# Reshaping a minibinder for isoleucyl-tRNA synthetase

The starting design is a 63-residue minibinder that lays its first and third helices and its C-terminal tail against isoleucyl-tRNA synthetase from Rhodobacterales. Every structure and every effect on binding here is a computational prediction, not measured by experiment.

Target sequence, possibly a single domain of the enzyme: MQRRYFILAATALAACGASGPVTLPPESTLILTRHGDRSGSEDLLNDRGRQRARDLVTALDGVALDAIYSPGIQRNLDTAAPISEARGLAVNRIPQEAPTAALAAASAERSVLWVGNKGNLTTIWETLGLPGGPPLEYGDLTFLRSDADGRVSIERQRY

Starting binder: MTEEEREIYREALLRYEAALREAGDEEALRELRRLFRRLLREGDYETERRVLRVVDKRGLYKD

Predicted starting complex, target first:
Amino acid sequence: MQRRYFILAATALAACGASGPVTLPPESTLILTRHGDRSGSEDLLNDRGRQRARDLVTALDGVALDAIYSPGIQRNLDTAAPISEARGLAVNRIPQEAPTAALAAASAERSVLWVGNKGNLTTIWETLGLPGGPPLEYGDLTFLRSDADGRVSIERQRY
Amino acid sequence: MTEEEREIYREALLRYEAALREAGDEEALRELRRLFRRLLREGDYETERRVLRVVDKRGLYKD
């Protein structure tokens, strides 16, 4: 029987010094979602995407949230704007080209949100060495939680 | 923009330039170089969005 918290997300790689693998610190929560819906190659959300950004607020009702992060991509910023306003939290930008170390550090003993893109969500998932796959569909909402021992659990929702 | 973020962008530029050069897209390559030079100098978020839009339009990262 396959366990949800399978040990293959092993923390042994965290011992490699400054250039070593990236892991979530103990007692951290990293919440991952993709930017809202867009039409074609537009850098703006379409009507469905704007509604999805508002639905993110409801989807996170009752969820602890200390900070919001996004790359400097307009559709990502627009997806984060409703939750930013609802919670009174600024949207902090991180370059999407290498976000994982900054997000891991930011999540230490906190709960933080990343509004990302398929590419950087994949990079985060691979860099953290997680089983299964990253949340790549519109409306995927994934909670990565590290316990006191640094073991990561994965919870998936849709909105 | 922090010095760490500038370093991330310096490294990313090498990858984006290589991809654009391989594609033979000289117009995008010139535009990207101009915007990156400004970004690394000024560190402003508007220039960052413009860089990312050039990269996005050319499919240099997955949406």

On binder helix 1, Glu5, Ile8, Tyr9, Ala12 and Tyr16 follow the target's stretch from Arg93 to Ala98. On helix 3, Tyr45 and Glu48 meet target Arg93, Leu52 covers target Gly72 and Ile73, and Asp56 pairs with target Arg75. The binder's tail ends in Asp63, which sits among the target's Arg34, Arg38 and Arg75.

Each round makes substitutions in the parent, the best binder so far.

## The helices and the start of the tail

Problem 1: What happens with lysine in place of Ala12 and aspartate in place of Glu48?

Solution: The calculation strongly disfavors the pair. In the parent, Ala12 rests against target Glu97 and Glu48 forms a salt bridge with target Arg93. The variant cannot be placed reliably, so neither substitution can be singled out.

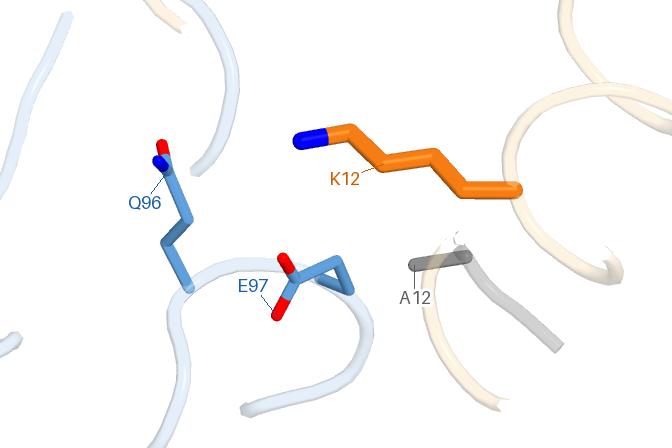
Lysine in place of Ala12 near target Gln96 and Glu97, with the old side chain gray, the new one orange and target residues blue. The close-ups each come from a single predicted structure, whose polar contacts are dashed; the text counts only contacts that most of the models share.

Problem 2: How about glutamine in place of Glu5 and asparagine in place of Ala12?

Solution: This too is heavily disfavored. Binder Glu5 starts out touching target Pro95 and pairing with Arg93. Losing its charge or crowding position 12 could matter, but the modelled arrangement is too uncertain to tell.

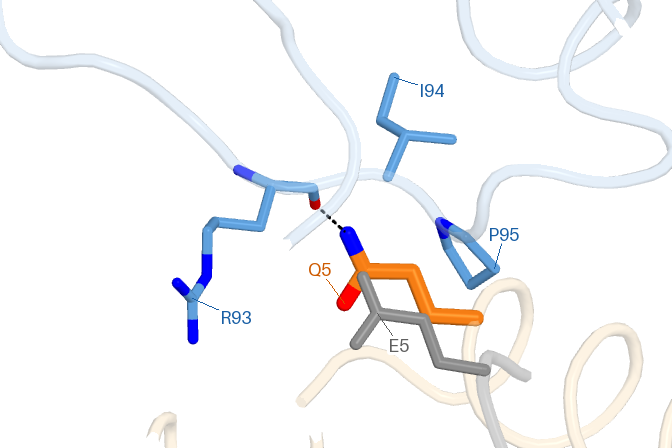
Glutamine in place of Glu5, beside target Arg93, Ile94 and Pro95.

Problem 3: What does threonine in place of Tyr61 do in the tail?

Solution: It is favored, and becomes the parent. Threonine keeps the packing against target Ile73 and Gln96 while giving up tyrosine's hydrogen bond to Arg75. Binder Arg49 gains contact with target Gly72, and the tail loses some packing on target Lys118 and His35. Apparently this site does not need a large ring.

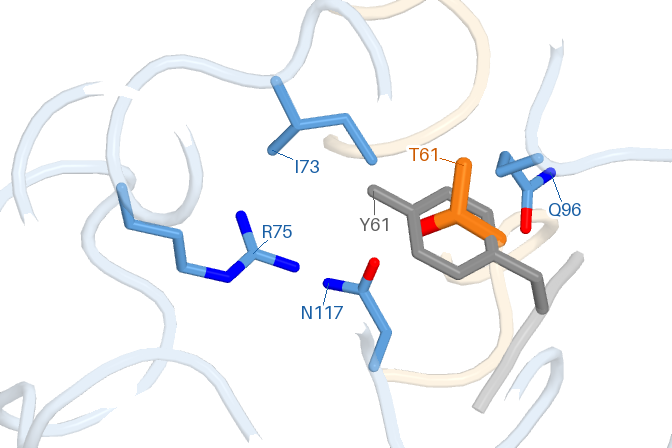
Threonine in place of Tyr61, among target Ile73, Arg75, Gln96 and Asn117.

## Helix 1 along target Pro95

Problem 4: What follows from tryptophan in place of Tyr9 and aspartate in place of Glu48?

Solution: The calculation disfavors them by a wide margin. The parent's Tyr9 lies on target Pro95 and Glu97, while its Glu48 reaches target Arg93. A bulkier ring or shorter acid might fit poorly, but no dependable structure emerges to show it.

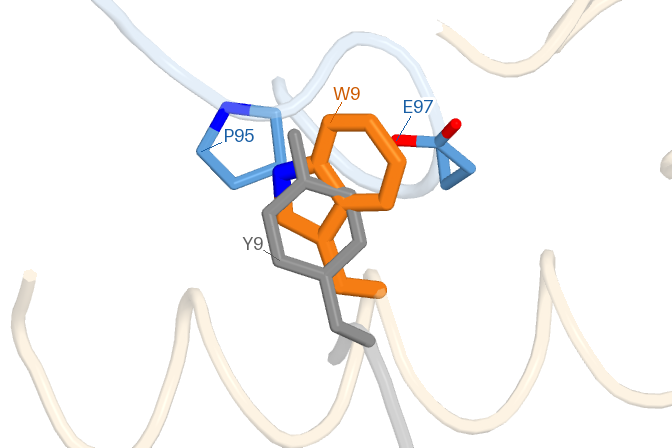
Tryptophan in place of Tyr9, overlaid on the parent's pose by target Pro95 and Glu97.

Problem 5: And phenylalanine in place of Tyr9, alone?

Solution: It is sharply disfavored, and the binder's placement becomes uncertain. Only a hydroxyl is removed, and tyrosine's packing on target Pro95 and Glu97 does not explain why that matters so much.

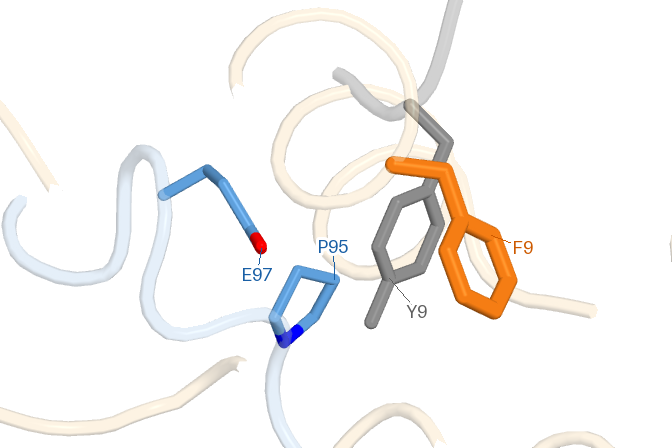
Phenylalanine in place of Tyr9, overlaid on the parent's pose by target Pro95 and Glu97.

Problem 6: How does arginine in place of Glu5 fare?

Solution: The calculation strongly disfavors it. Glu5 leans on target Pro95 in the parent, whereas the variant has no convincing binding mode. Repulsion from nearby target Arg93 is one plausible cause.

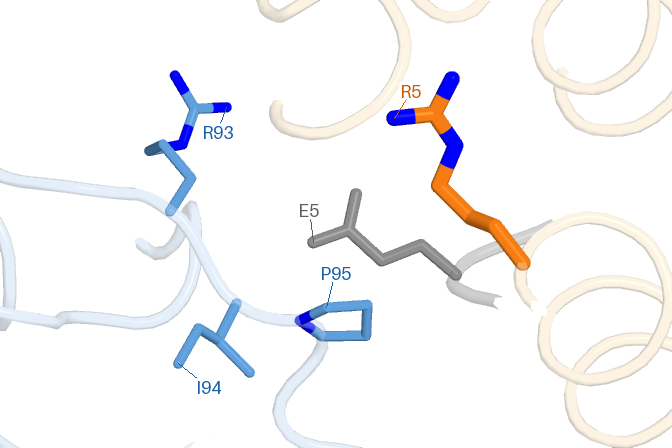
Arginine in place of Glu5, overlaid on the parent's pose by target Arg93, Ile94 and Pro95.

## Helix 3 and the tail

Problem 7: What comes of glutamate in place of both Tyr45 and Lys62?

Solution: The combination is heavily disfavored. Glu45 adds a salt bridge to target Arg93, and Glu62 trades a backbone hydrogen bond with target Gly119 for bonds to Arg75 and Asn117. However, binder Arg49 now sits near the like charge of target Arg93, and binder Ile8 and Tyr9 leave target Glu97, which may outweigh the gains.

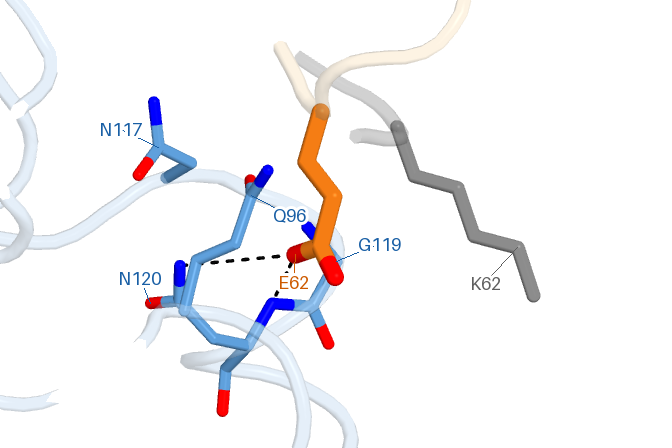
Glutamate in place of Lys62, with target Gln96, Asn117, Gly119 and Asn120.

Problem 8: What about alanine in place of Glu48?

Solution: Alanine is strongly disfavored, leaving no trustworthy model of the complex. It cannot form the salt bridge to target Arg93, which suggests that this pairing helps anchor helix 3.

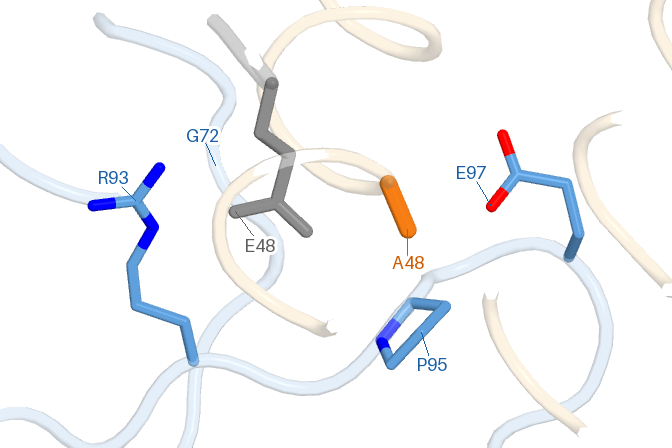
Alanine in place of Glu48, overlaid on the parent's pose by target Gly72, Arg93, Pro95 and Glu97.

Problem 9: How do phenylalanine in place of Tyr45 and asparagine in place of Asp56 compare with the parent?

Solution: They are disfavored by a large margin. The ring still meets target Arg93, but position 56 exchanges its salt bridge to target Arg75 for a hydrogen bond. The tail also loses its backbone bond to target Gly119 and its salt bridge to Arg34. Removing an acid from beside target Asp43 apparently does not compensate.

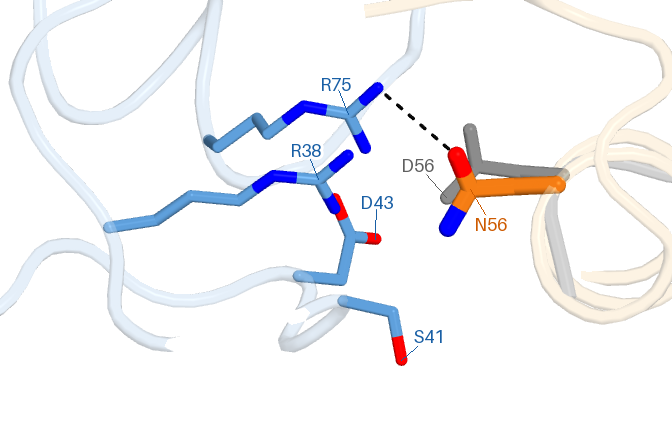
Asparagine in place of Asp56, near target Arg38, Ser41, Asp43 and Arg75.

Problem 10: What happens with glutamate in place of Arg50 and isoleucine in place of Thr61?

Solution: The calculation favors the pair, and both carry forward. Position 50 has no stable contact with the target before or after. Ile61 meets target Ile73 and Gln96 as threonine did, and its greasier side chain may suit Ile73 better, though its contribution is not isolated.

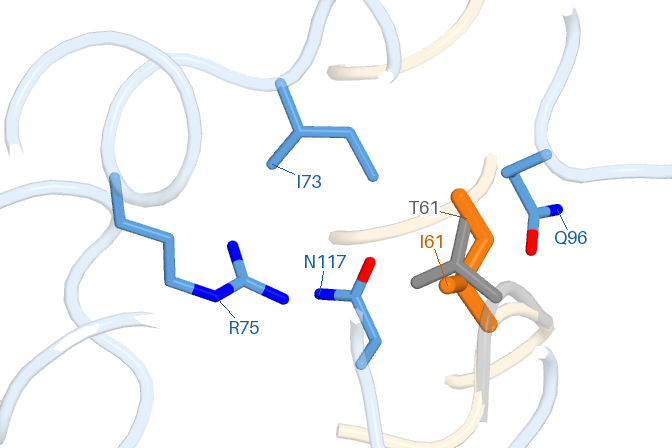
Isoleucine in place of Thr61, among target Ile73, Arg75, Gln96 and Asn117.

Problem 11: What of arginine in place of Ala23 and tyrosine in place of Leu52?

Solution: This variant is strongly disfavored. Tyr52 keeps leucine's contacts with target Gly72 and Ile73 and adds hydrogen bonds to Glu97 and the Gln96 backbone. Binder position 23, on helix 1, still makes no lasting contact. Yet the binder shifts, pulling its Glu5 and Ile8 off target Pro95, which may be the greater cost.

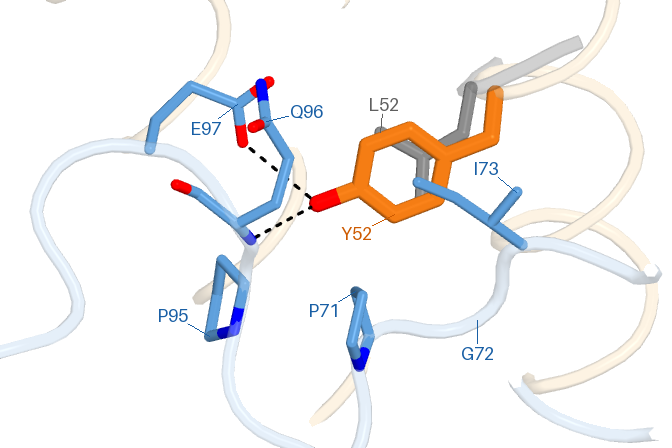
Tyrosine in place of Leu52, with target Pro71 to Ile73 and Pro95 to Glu97.

Problem 12: What does glutamate in place of Tyr45 do by itself?

Solution: The calculation heavily disfavors it. The binder moves, position 45 leaves target Arg93 for Met1, and binder Ile8 loses target Pro95. An acid near an arginine does not guarantee a salt bridge.

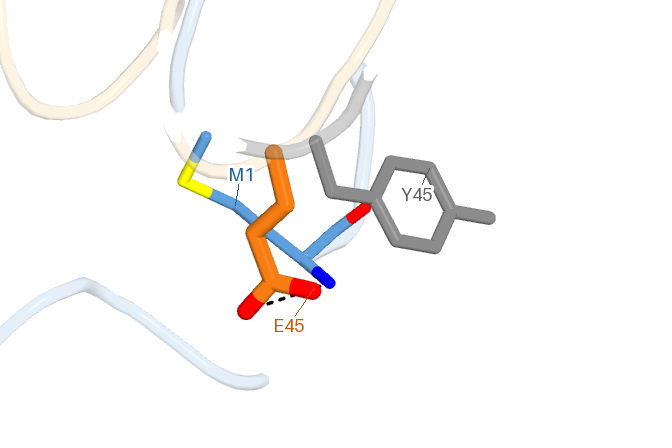
Glutamate in place of Tyr45 by target Met1, with the parent overlaid on the new pose.

Problem 13: And glutamate in place of Lys62 by itself?

Solution: The calculation is essentially indifferent, so lysine stays. The backbone hydrogen bond to target Gly119 survives and another forms to Lys118. Bonding through the main chain may explain why reversing the charge is tolerated.

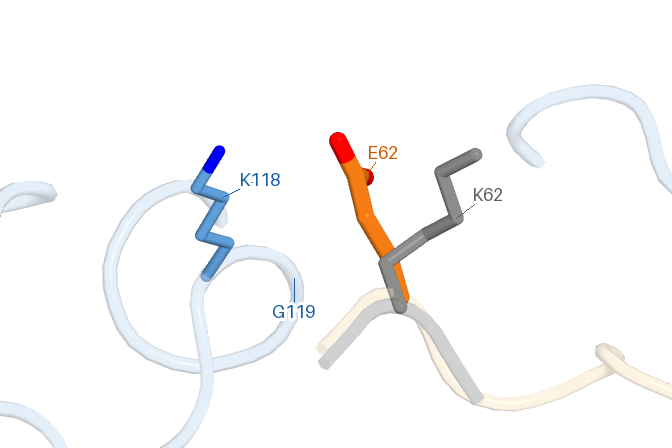
Glutamate in place of Lys62 by target Lys118 and Gly119, with the parent overlaid on the new pose.

## Around target Arg93 and Glu97

Problem 14: How does arginine in place of Ala12 fare?

Solution: It is sharply disfavored. Arginine adds a salt bridge to target Glu97, which alanine only touches, but binder Ile8 loses target Ala98 and binder Tyr9 loses Glu97. A small residue here probably lets helix 1 sit closer.

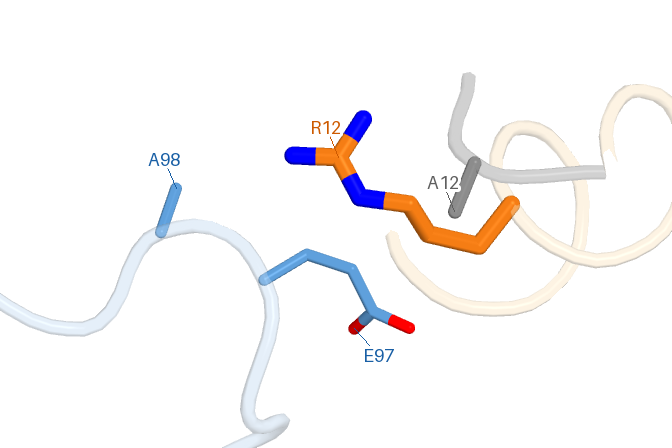
Arginine in place of Ala12, beside target Glu97 and Ala98.

Problem 15: What about valine in place of Glu5 with glutamate in place of Tyr45?

Solution: The result is about level with the parent, which is retained. Val5 keeps the contact with target Pro95, and Glu45 now lies against target Arg93 and forms a salt bridge with it. Since Glu45 alone fares badly in this parent, valine appears to offset its cost, perhaps by offering proline a nonpolar partner.

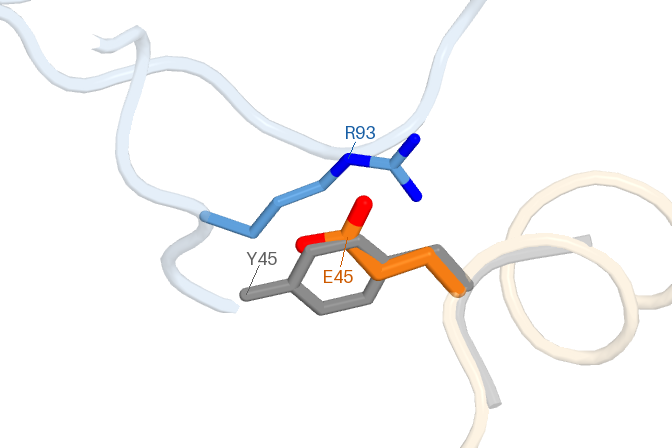
Glutamate in place of Tyr45, beside target Arg93.

Problem 16: What follows from tyrosine in place of Gly43, in a binder loop, with glutamate in place of Tyr45?

Solution: The calculation disfavors this pairing. Tyr43 hydrogen-bonds to target Arg93, where glycine had no steady partner, and Glu45 pairs with the same arginine. But the binder shifts and helix 1 sheds contacts with target Pro95, Glu97 and Ala98, possibly cancelling the benefit.

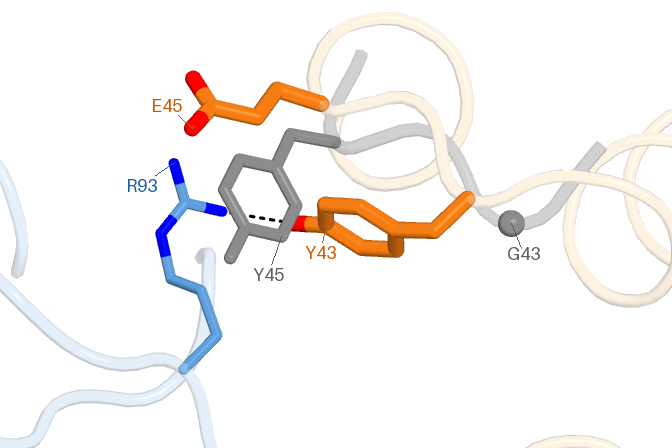
Glutamate in place of Tyr45 and tyrosine in place of Gly43, around target Arg93.

Problem 17: What comes of tyrosine in place of Ala12 and serine in place of Lys62?

Solution: Together they are disfavored. Tyr12 adds a hydrogen bond to the backbone of target Glu97, while Ser62 bonds to target Gly119 without lysine's packing. Binder Tyr9 loses target Glu97 and binder Asp63 loses its salt bridge to target Arg75, so either end could be responsible.

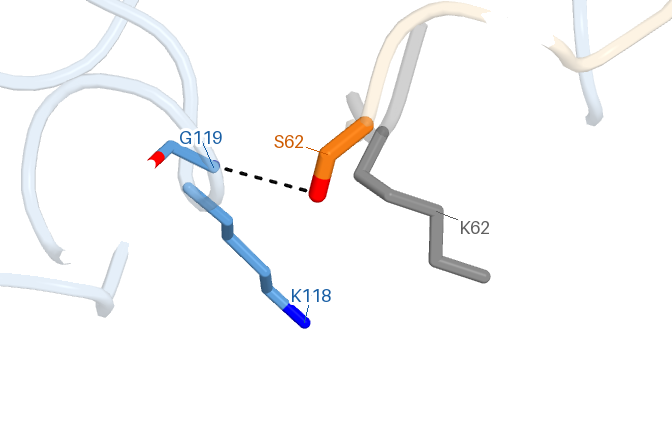
Serine in place of Lys62 by target Lys118 and Gly119, with the parent overlaid on the new pose.

## The helices by target Gly72 and Pro95

Problem 18: How about tryptophan in place of Glu48 and histidine in place of Arg49?

Solution: The calculation strongly disfavors them. His49 hydrogen-bonds to the backbone of target Gly72, which arginine only brushes. Trp48, however, gives up the salt bridge to target Arg93 and merely grazes Glu97. That loss is a likely cause, consistent with the other replacements of Glu48.

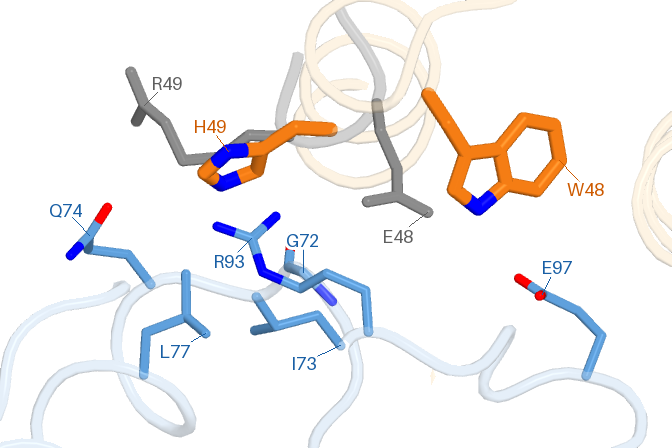
Histidine in place of Arg49 and tryptophan in place of Glu48, near target Gly72, Gln74, Arg93 and Glu97.

Problem 19: What happens with tyrosine in place of both Glu5 and Leu52?

Solution: The pair is favored and carried forward. Tyr5 extends the packing from target Pro95 to Ile94 and Ala102. Tyr52 still covers target Gly72 and Ile73 and adds hydrogen bonds to Glu97 and the Gln96 backbone, while binder Glu48 gains one to the backbone of target Gly72. Unlike in round 11, binder positions 5 and 8 stay on target Pro95, which may let the added contacts pay off. Neither tyrosine is tested alone.

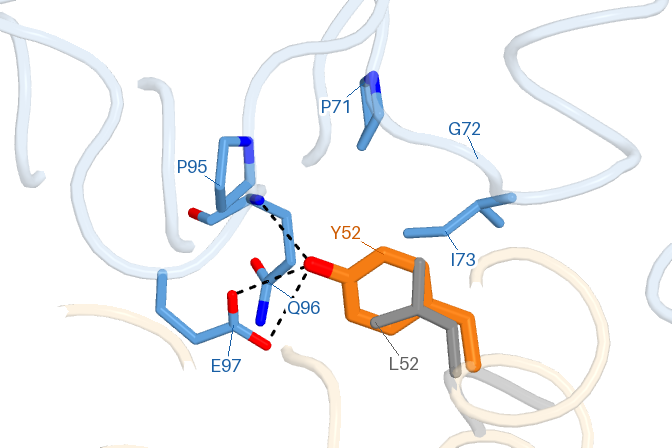
Tyrosine in place of Leu52, with target Pro71 to Ile73 and Pro95 to Glu97.

## The whole interface

The best design comes from round 19 and carries Tyr5, Glu50, Tyr52 and Ile61. The calculation favors it greatly over the start, and its predicted interface is confident.

Final binder: MTEEYREIYREALLRYEAALREAGDEEALRELRRLFRRLLREGDYETEREVYRVVDKRGLIKD

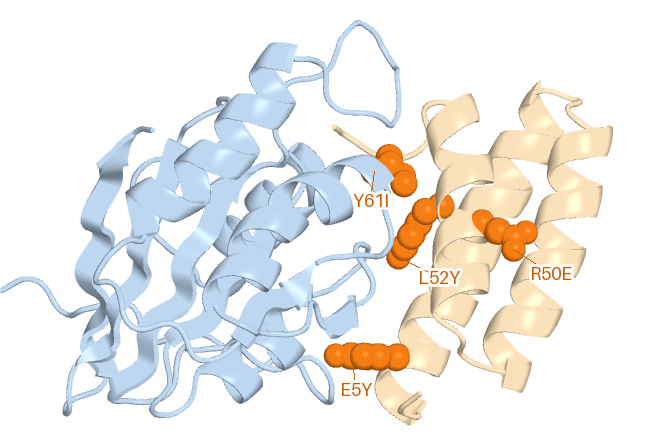
The final complex, with the target pale blue, the binder pale orange and side chains that differ from the start as orange spheres.

On binder helix 1, the predictions favor packing around target Pro95 from Tyr5, Ile8 and Tyr9, with a small Ala12 against target Glu97. On helix 3, they favor a ring at position 45 and glutamate at 48 for target Arg93, and an acid at 56 for target Arg75, though that acid is only changed in a pair. Tyr52, when accompanied by Tyr5, is favored spanning the target's Gly72 and Gln96 loops.

In the tail, the preferred design sets isoleucine at 61 against target Ile73 and uses the backbone of 62 to hold target Gly119. Binder Tyr16 and Asp63 supply polar contacts, but are never varied.

The predictions argue against enlarging Ala12, replacing Tyr9 or Glu48, and putting arginine at position 5. They also discourage adding a salt bridge or hydrogen bond at the price of unseating helix 1.